# Side-chain replacements in a minibinder against Gp2

The target is the protein Gp2, or possibly one domain of it. Its site combines a helix bearing charged and hydrophobic side chains with several neighbouring loops.

Target sequence: MTIATTDSGNSNSSQNENSRFSELMEKLKGNKISNSQLREEVFNILLDDATESPSTGNYYTFEYDPKFADRLKEWDQYPLVYAMEYKKDNLIGANIHYIRGTNSRLKALNNKRFPKRTLRQYIPKNADRIFFEIKEDEVQLLSTLPIEKFHRNR

The starting design is an 87-residue minibinder that meets this site with its second and third helices.

Starting sequence: DKLIRAVIKFLRENEEKIVRIAESLGFKDLLVFYTRFHKGAIRTVRYFQRKGAKESDVKELIEAYEKILNRMKEVISKKWREREANQ

In silico complex, binder last:
Amino acid sequence: MTIATTDSGNSNSSQNENSRFSELMEKLKGNKISNSQLREEVFNILLDDATESPSTGNYYTFEYDPKFADRLKEWDQYPLVYAMEYKKDNLIGANIHYIRGTNSRLKALNNKRFPKRTLRQYIPKNADRIFFEIKEDEVQLLSTLPIEKFHRNR
Amino acid sequence: DKLIRAVIKFLRENEEKIVRIAESLGFKDLLVFYTRFHKGAIRTVRYFQRKGAKESDVKELIEAYEKILNRMKEVISKKWREREANQ
């Protein structure tokens, strides 16, 4: 649904199986799809939640392209970030993909406590100032999807 | 009212032109164009809802916008796959 039509009949907010990702999750159960196709489908679902100005306290995913990637040991092309603060114009957030294991990710999301090793600084220009906001009731599901793409320079 | 009908007419008459603009844009510019068009559509629909426009006219307005937005999403998906093929 691209333009909001008010759904006045649905008050049950705890059913993630009826979320926008329900069709995608059923497709994943029935078929093997590549991680590239999964990322495309996730980003197509999230296109309508794009913002140029992420707010602290909210969750975002985006395509990140560091300009000096050859100077980084490792970086995630498709981070899943809890936005924590701004240092000047740069976003400081916890990239949930650096938490190993689904159970540990769910615990971190439930407590809103993220290890310091997950903290990253993001320059908005390197995301083309396009950040996809993830609704709070969808972030646990999204954290289980293999959308990350790590790049390593030895 | 006449204003909402004029906007619907504009969208219908310019749908192809808007999609051709989307096709001509680079991937990054297209994402910005889509995002701004989508936010503009939401603001316009809400404006007419606040002004008490007929629900049937609001429904037509939403449909006209959604048709364009869905076609732009198809262009975005095509350009996404082209980028993946070239990486």

All structures and binding effects are computed rather than measured, and may be mistaken. Target residues are labelled as such; all others belong to the binder.

## K39→H + S77→A + W80→F

In silico, the K39→H + S77→A + W80→F variant's affinity declines relative to the starting design, which is kept. On helix 2, H39 loses lysine's hydrogen bond to the backbone of target A50. On helix 3, A77 loses serine's hydrogen bond to target N44, while F80 preserves tryptophan's packing. Either lost bond could contribute.

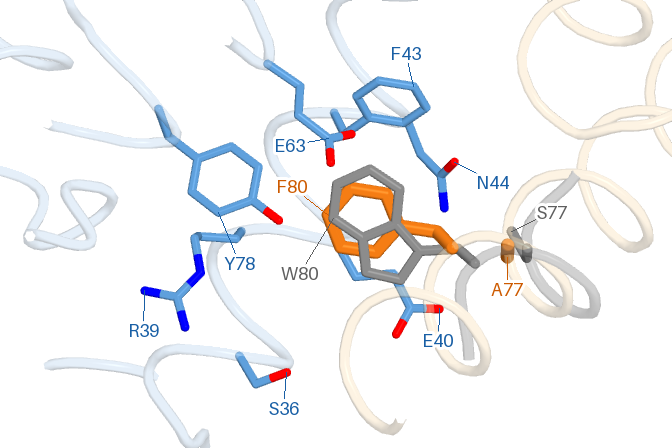
W80→F and S77→A near target R39, E40, F43, N44 and Y78, with old side chains gray, new ones orange and target residues blue. These views use one predicted model apiece and draw its polar contacts as dashes; only those that persist from model to model count as bonds in the text.

## Y34→T + A41→L + R81→K

It would seem that Y34→T + A41→L + R81→K leaves predicted affinity far lower. Beforehand, Y34 rests against target L47, A41 grazes target I3, and R81 forms a salt bridge with target E40. The variant cannot be placed reliably, so the cause is unresolved.

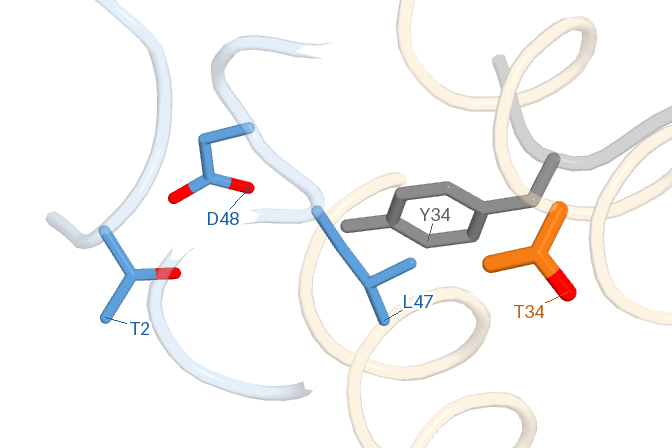
Y34→T beside target T2, L47 and D48.

## Y34→F + S77→A + W80→F

If Y34→F + S77→A + W80→F is introduced, binding is expected to improve, making this the best design so far. On helix 2, F34 gives up tyrosine's hydrogen bond to target D48 but still covers target L47, a suitable partner for a nonpolar ring. Nearby, T35 gains contact with target I130. The first variant shares both helix 3 replacements, so the contrast points to removing the Y34 hydroxyl, keeping K39, or both.

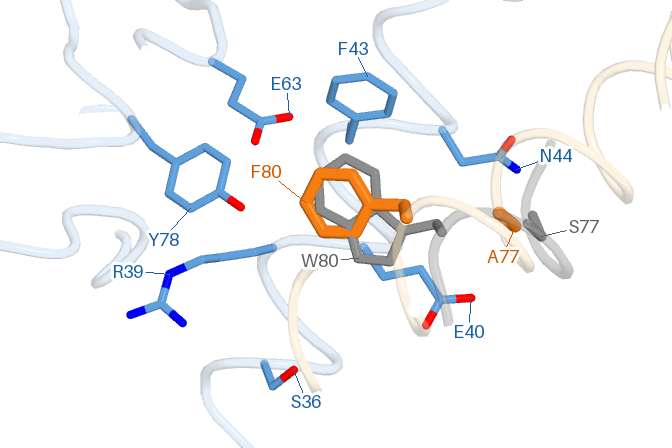
W80→F and S77→A beside target R39, E40, F43, N44 and Y78.

## L31→F + I62→M + R81→N

L31→F + I62→M + R81→N is predicted to weaken binding greatly, with no dependable bound arrangement. Phenylalanine may crowd the spot where L31 meets target F43, and neutral asparagine cannot preserve the salt bridge to target E40. Neither effect is separable from replacing I62, which touches target A4.

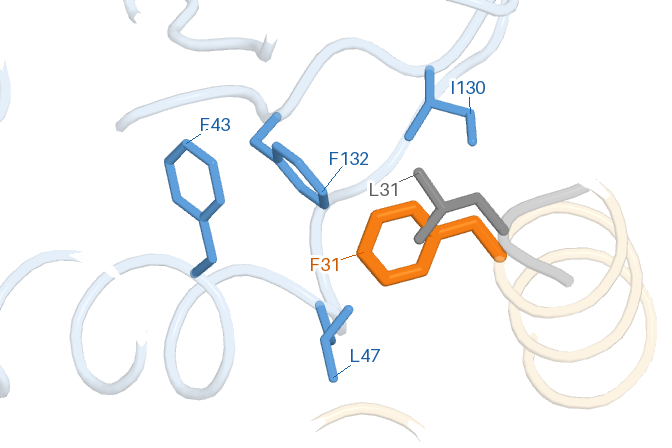
L31→F among target F43, L47, I130 and F132.

## L31→A + I62→L + F80→W

What L31→A + I62→L + F80→W produces is much weaker modelled binding. A31 no longer reaches target F43, position 62 shifts from target A4 to I3, and W80 keeps the partners of F80. Reduced hydrophobic contact along helix 2 is a plausible cause, since F27 and T35 also lose packing.

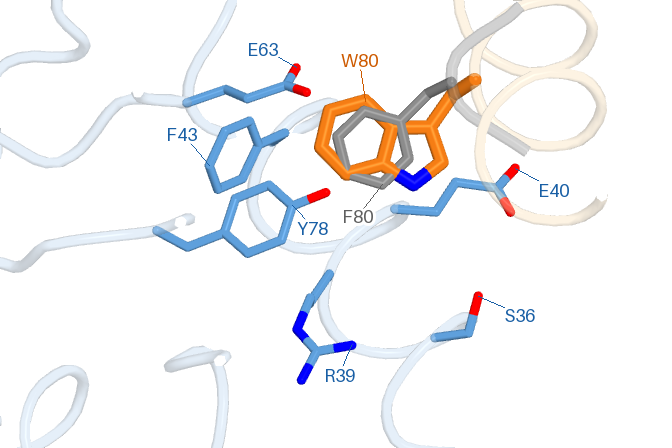
F80→W beside target R39, E40, F43 and Y78.

## K73→Y

With K73→Y, predicted binding suffers severely. K73, on helix 3, lies across target L47, hydrogen-bonds to target T2 and pairs with target D48. The variant's placement is uncertain, but the site probably favors a flexible, positively charged chain over a bulky neutral ring.

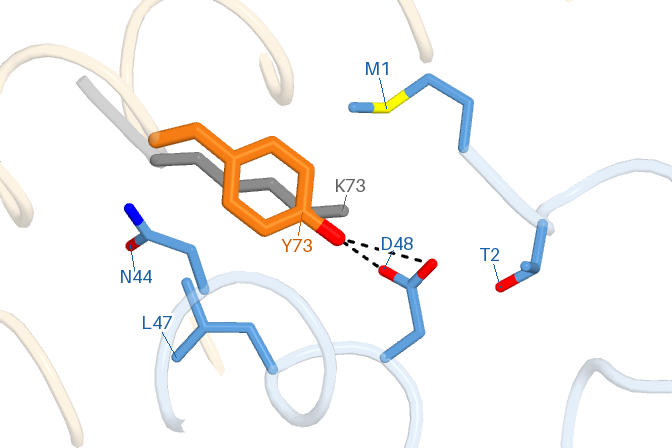
K73→Y near target T2, L47 and D48.

## Q49→Y + F80→L + Q87→Y

The computed affinity of Q49→Y + F80→L + Q87→Y falls below that of the best design so far. L80 retains target E40 and F43 but loses target R39 and Y78. At the binder's tail, Y87 forfeits glutamine's hydrogen bonds to target Q77 and K149. Either loss may matter, whereas position 49 makes no lasting contact before or after.

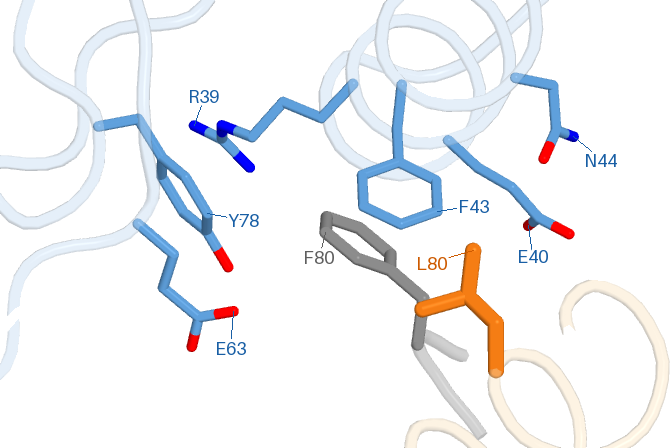
F80→L beside target R39, E40, F43 and Y78.

## H38→L + I42→F + R83→N

H38→L + I42→F + R83→N appears to leave modelled affinity much lower, and no trustworthy complex emerges. Leucine cannot reproduce the H38 hydrogen bond to the backbone of target T2, nor asparagine the R83 salt bridge to target E63. Enlarging I42 beside target I3 may add strain.

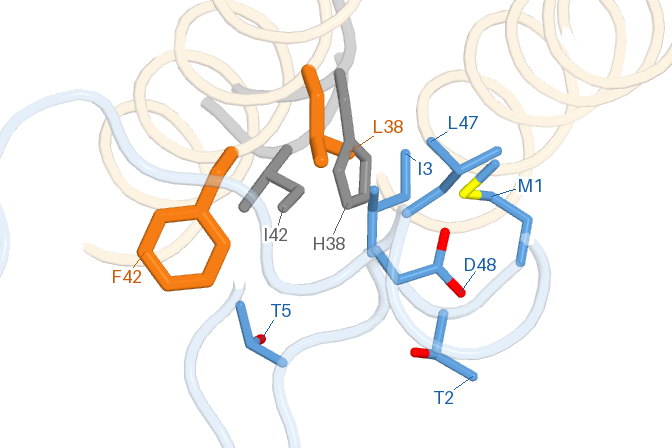
H38→L and I42→F near target T2, I3 and D48.

## Y65→F

If Y65→F is introduced, binding is expected to stay about the same, and the replacement is not adopted. Either ring on helix 3 sits against target I3, suggesting that the hydroxyl contributes little.

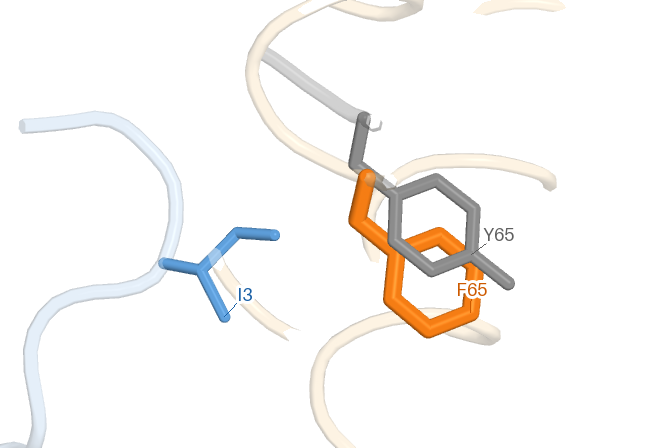
Y65→F beside target I3.

## K28→E + R36→Q + R81→E

In the computational screen, K28→E + R36→Q + R81→E is predicted to weaken binding sharply. The original residues form salt bridges with target D128, E52 and E40, respectively. The new geometry is uncertain, but removing these positive charges and presenting acids to acids probably turns attraction into repulsion.

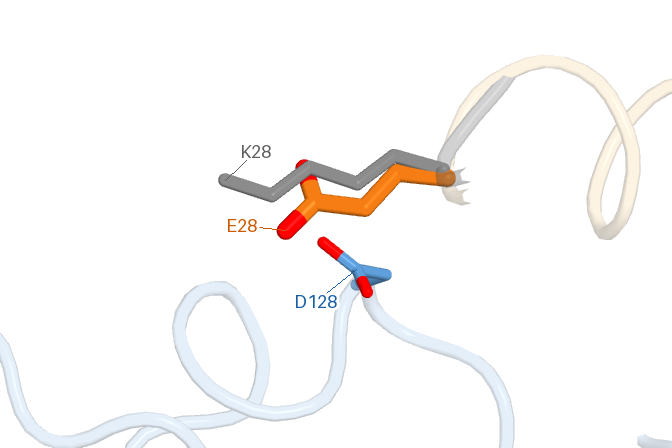
K28→E near target D128, with the variant superimposed on the earlier design's pose.

## K28→R

What K28→R produces is weaker predicted binding. On helix 2, arginine keeps lysine's salt bridge to target D128, adds another to target E63 and hydrogen-bonds to the backbone of target N126. Elsewhere, T35 loses target I130 and Q87 loses target Q77, which may outweigh the local gains.

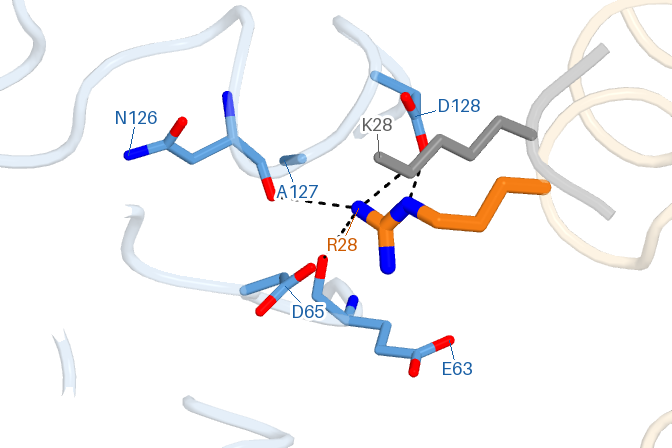
K28→R near target E63, N126 and D128.

## K28→R + L69→A + R81→E

With K28→R + L69→A + R81→E, modelled binding suffers greatly, and the binder has no reliable placement. Beyond the effect of R28, alanine may remove the packing of L69 against target T2 and I3, while E81 may repel target E40.

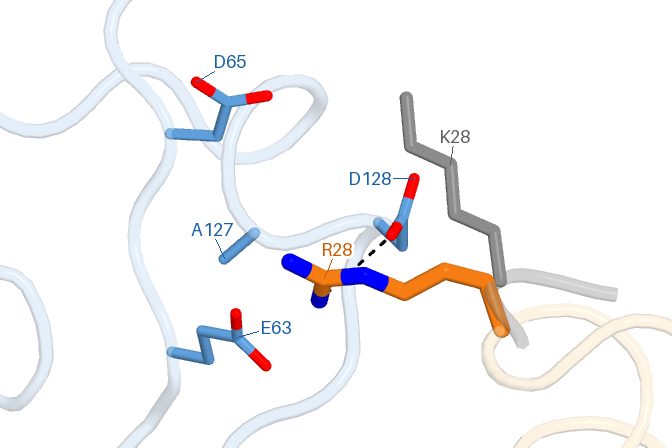
K28→R beside target E63, D65 and D128.

## V32→E + K39→Q + E66→D

In silico, the V32→E + K39→Q + E66→D variant's affinity declines steeply. Beforehand, V32 contacts target I130, K39 brushes the loop around target T51, and E66 lies against target I3. Placing a charge beside hydrophobic target I130 could be costly, although no dependable structure confirms this.

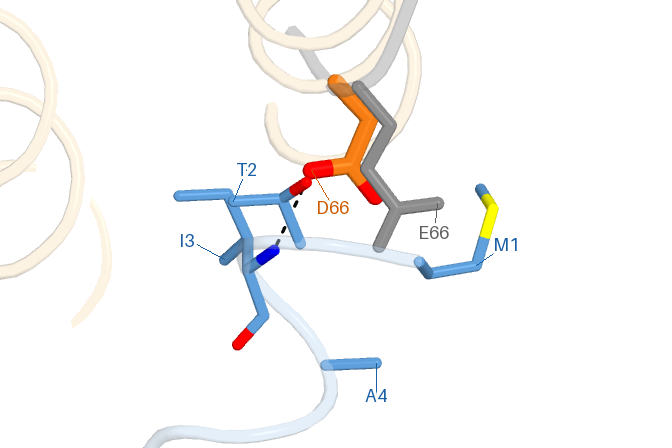
E66→D near target M1, T2, I3 and A4.

## I42→F + F80→N + R83→H

It would seem that I42→F + F80→N + R83→H leaves computed affinity far lower, with the bound arrangement unresolved. Small, polar asparagine is probably a poor substitute for the ring against target F43 and Y78. Mostly neutral H83 may lose the pairing with target E63, and F42 may crowd target I3.

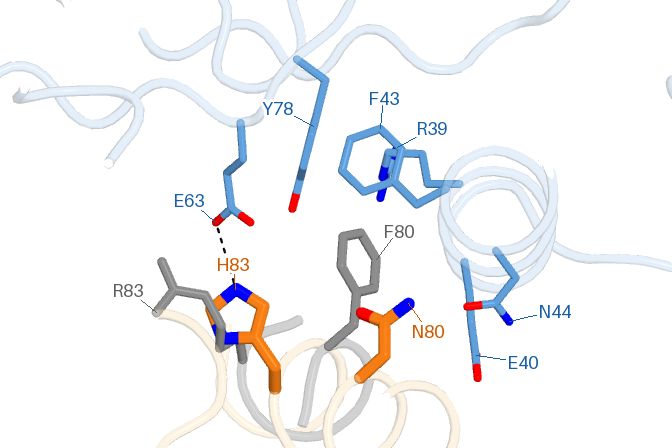
F80→N and R83→H near target F43, E63 and Y78.

## F27→Y

If F27→Y is introduced, binding is predicted to improve greatly, and this variant becomes the best design so far. On helix 2, F27 rests against target F43, whereas Y27 only skims target E63, so its own contacts do not explain the gain. The benefit may be indirect: L31 exchanges target F43 for target I130 and F132, both suited to leucine, and the K73 backbone gains a hydrogen bond to target N44.

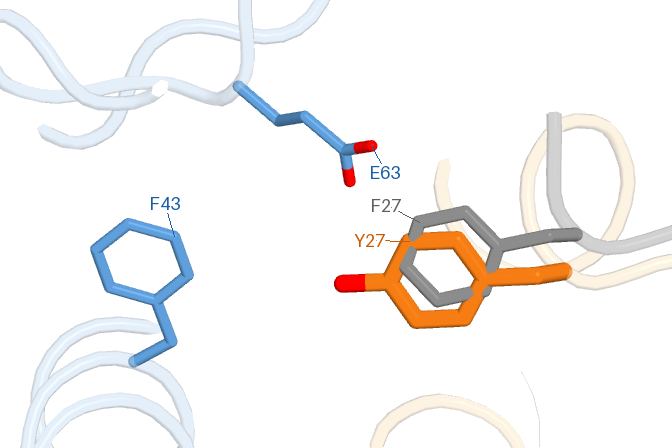
F27→Y beside target F43 and E63.

## R36→K

R36→K is predicted to weaken binding relative to the design carrying Y27. On helix 2, R36 forms a salt bridge with target E52 despite the like charge of target R129 nearby, while lysine holds no persistent contact. L31, V32 and T35 also lose packing, suggesting that arginine's longer reach helps seat this helix.

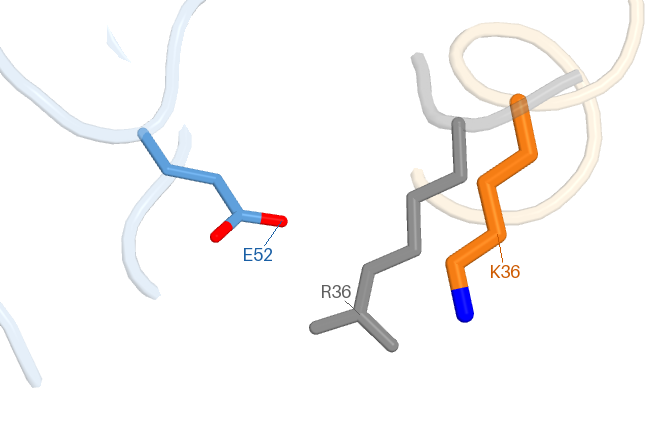
R36→K beside target E52.

## K39→Q + R81→Y + E84→R

What K39→Q + R81→Y + E84→R produces is much weaker computed binding. Q39 loses a hydrogen bond to target T51, and Y81 loses the salt bridge to target E40. R84 pairs with that acid instead, but gives up glutamate's bridge to target R39 and hydrogen bonds to target S36 and Y78, apparently a poor exchange.

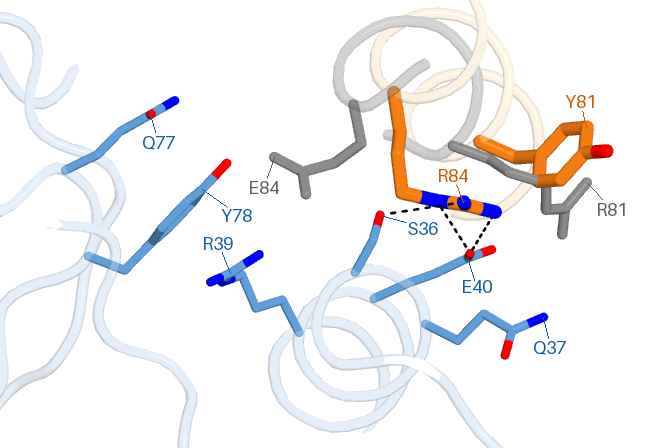
E84→R and R81→Y near target S36, R39, E40 and Y78.

## The design carrying F27→Y + Y34→F + S77→A + W80→F

The best design overall carries these four replacements and is predicted to bind far better than the start, with a confidently modelled interface.

Final sequence: DKLIRAVIKFLRENEEKIVRIAESLGYKDLLVFFTRFHKGAIRTVRYFQRKGAKESDVKELIEAYEKILNRMKEVIAKKFREREANQ

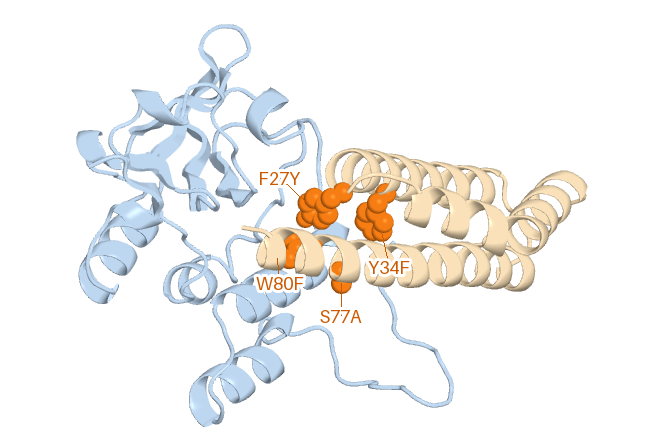
The whole final complex, with the target pale blue, the binder pale orange and side chains that differ from the start as orange spheres.

## What Gp2 wants from a binder

The predictions favor hydrophobic packing flanked by complementary charges. On helix 2, L31, V32 and T35 cover target I130, with L31 also reaching target F132. F34 and helix 3's I76 cover target L47, and an aromatic ring at position 80 spans target R39, E40, F43 and Y78. Tyrosine is strongly preferred to phenylalanine at position 27, despite little direct contact.

Single replacements support lysine at 28 facing target D128, arginine at 36 facing target E52, and lysine at 73 facing target D48. Combined replacements suggest, less firmly, keeping K39 near target T51, arginines at 81 and 83 for target E40 and E63, and glutamate at 84 for target R39.

The predictions disfavor variants that put acids opposite target acids, add charge at position 32, or place small or nonaromatic residues at 31 and 80, respectively. Even exchanging lysine and arginine can lower predicted affinity, so a new local contact is best judged alongside what the rest of the interface loses.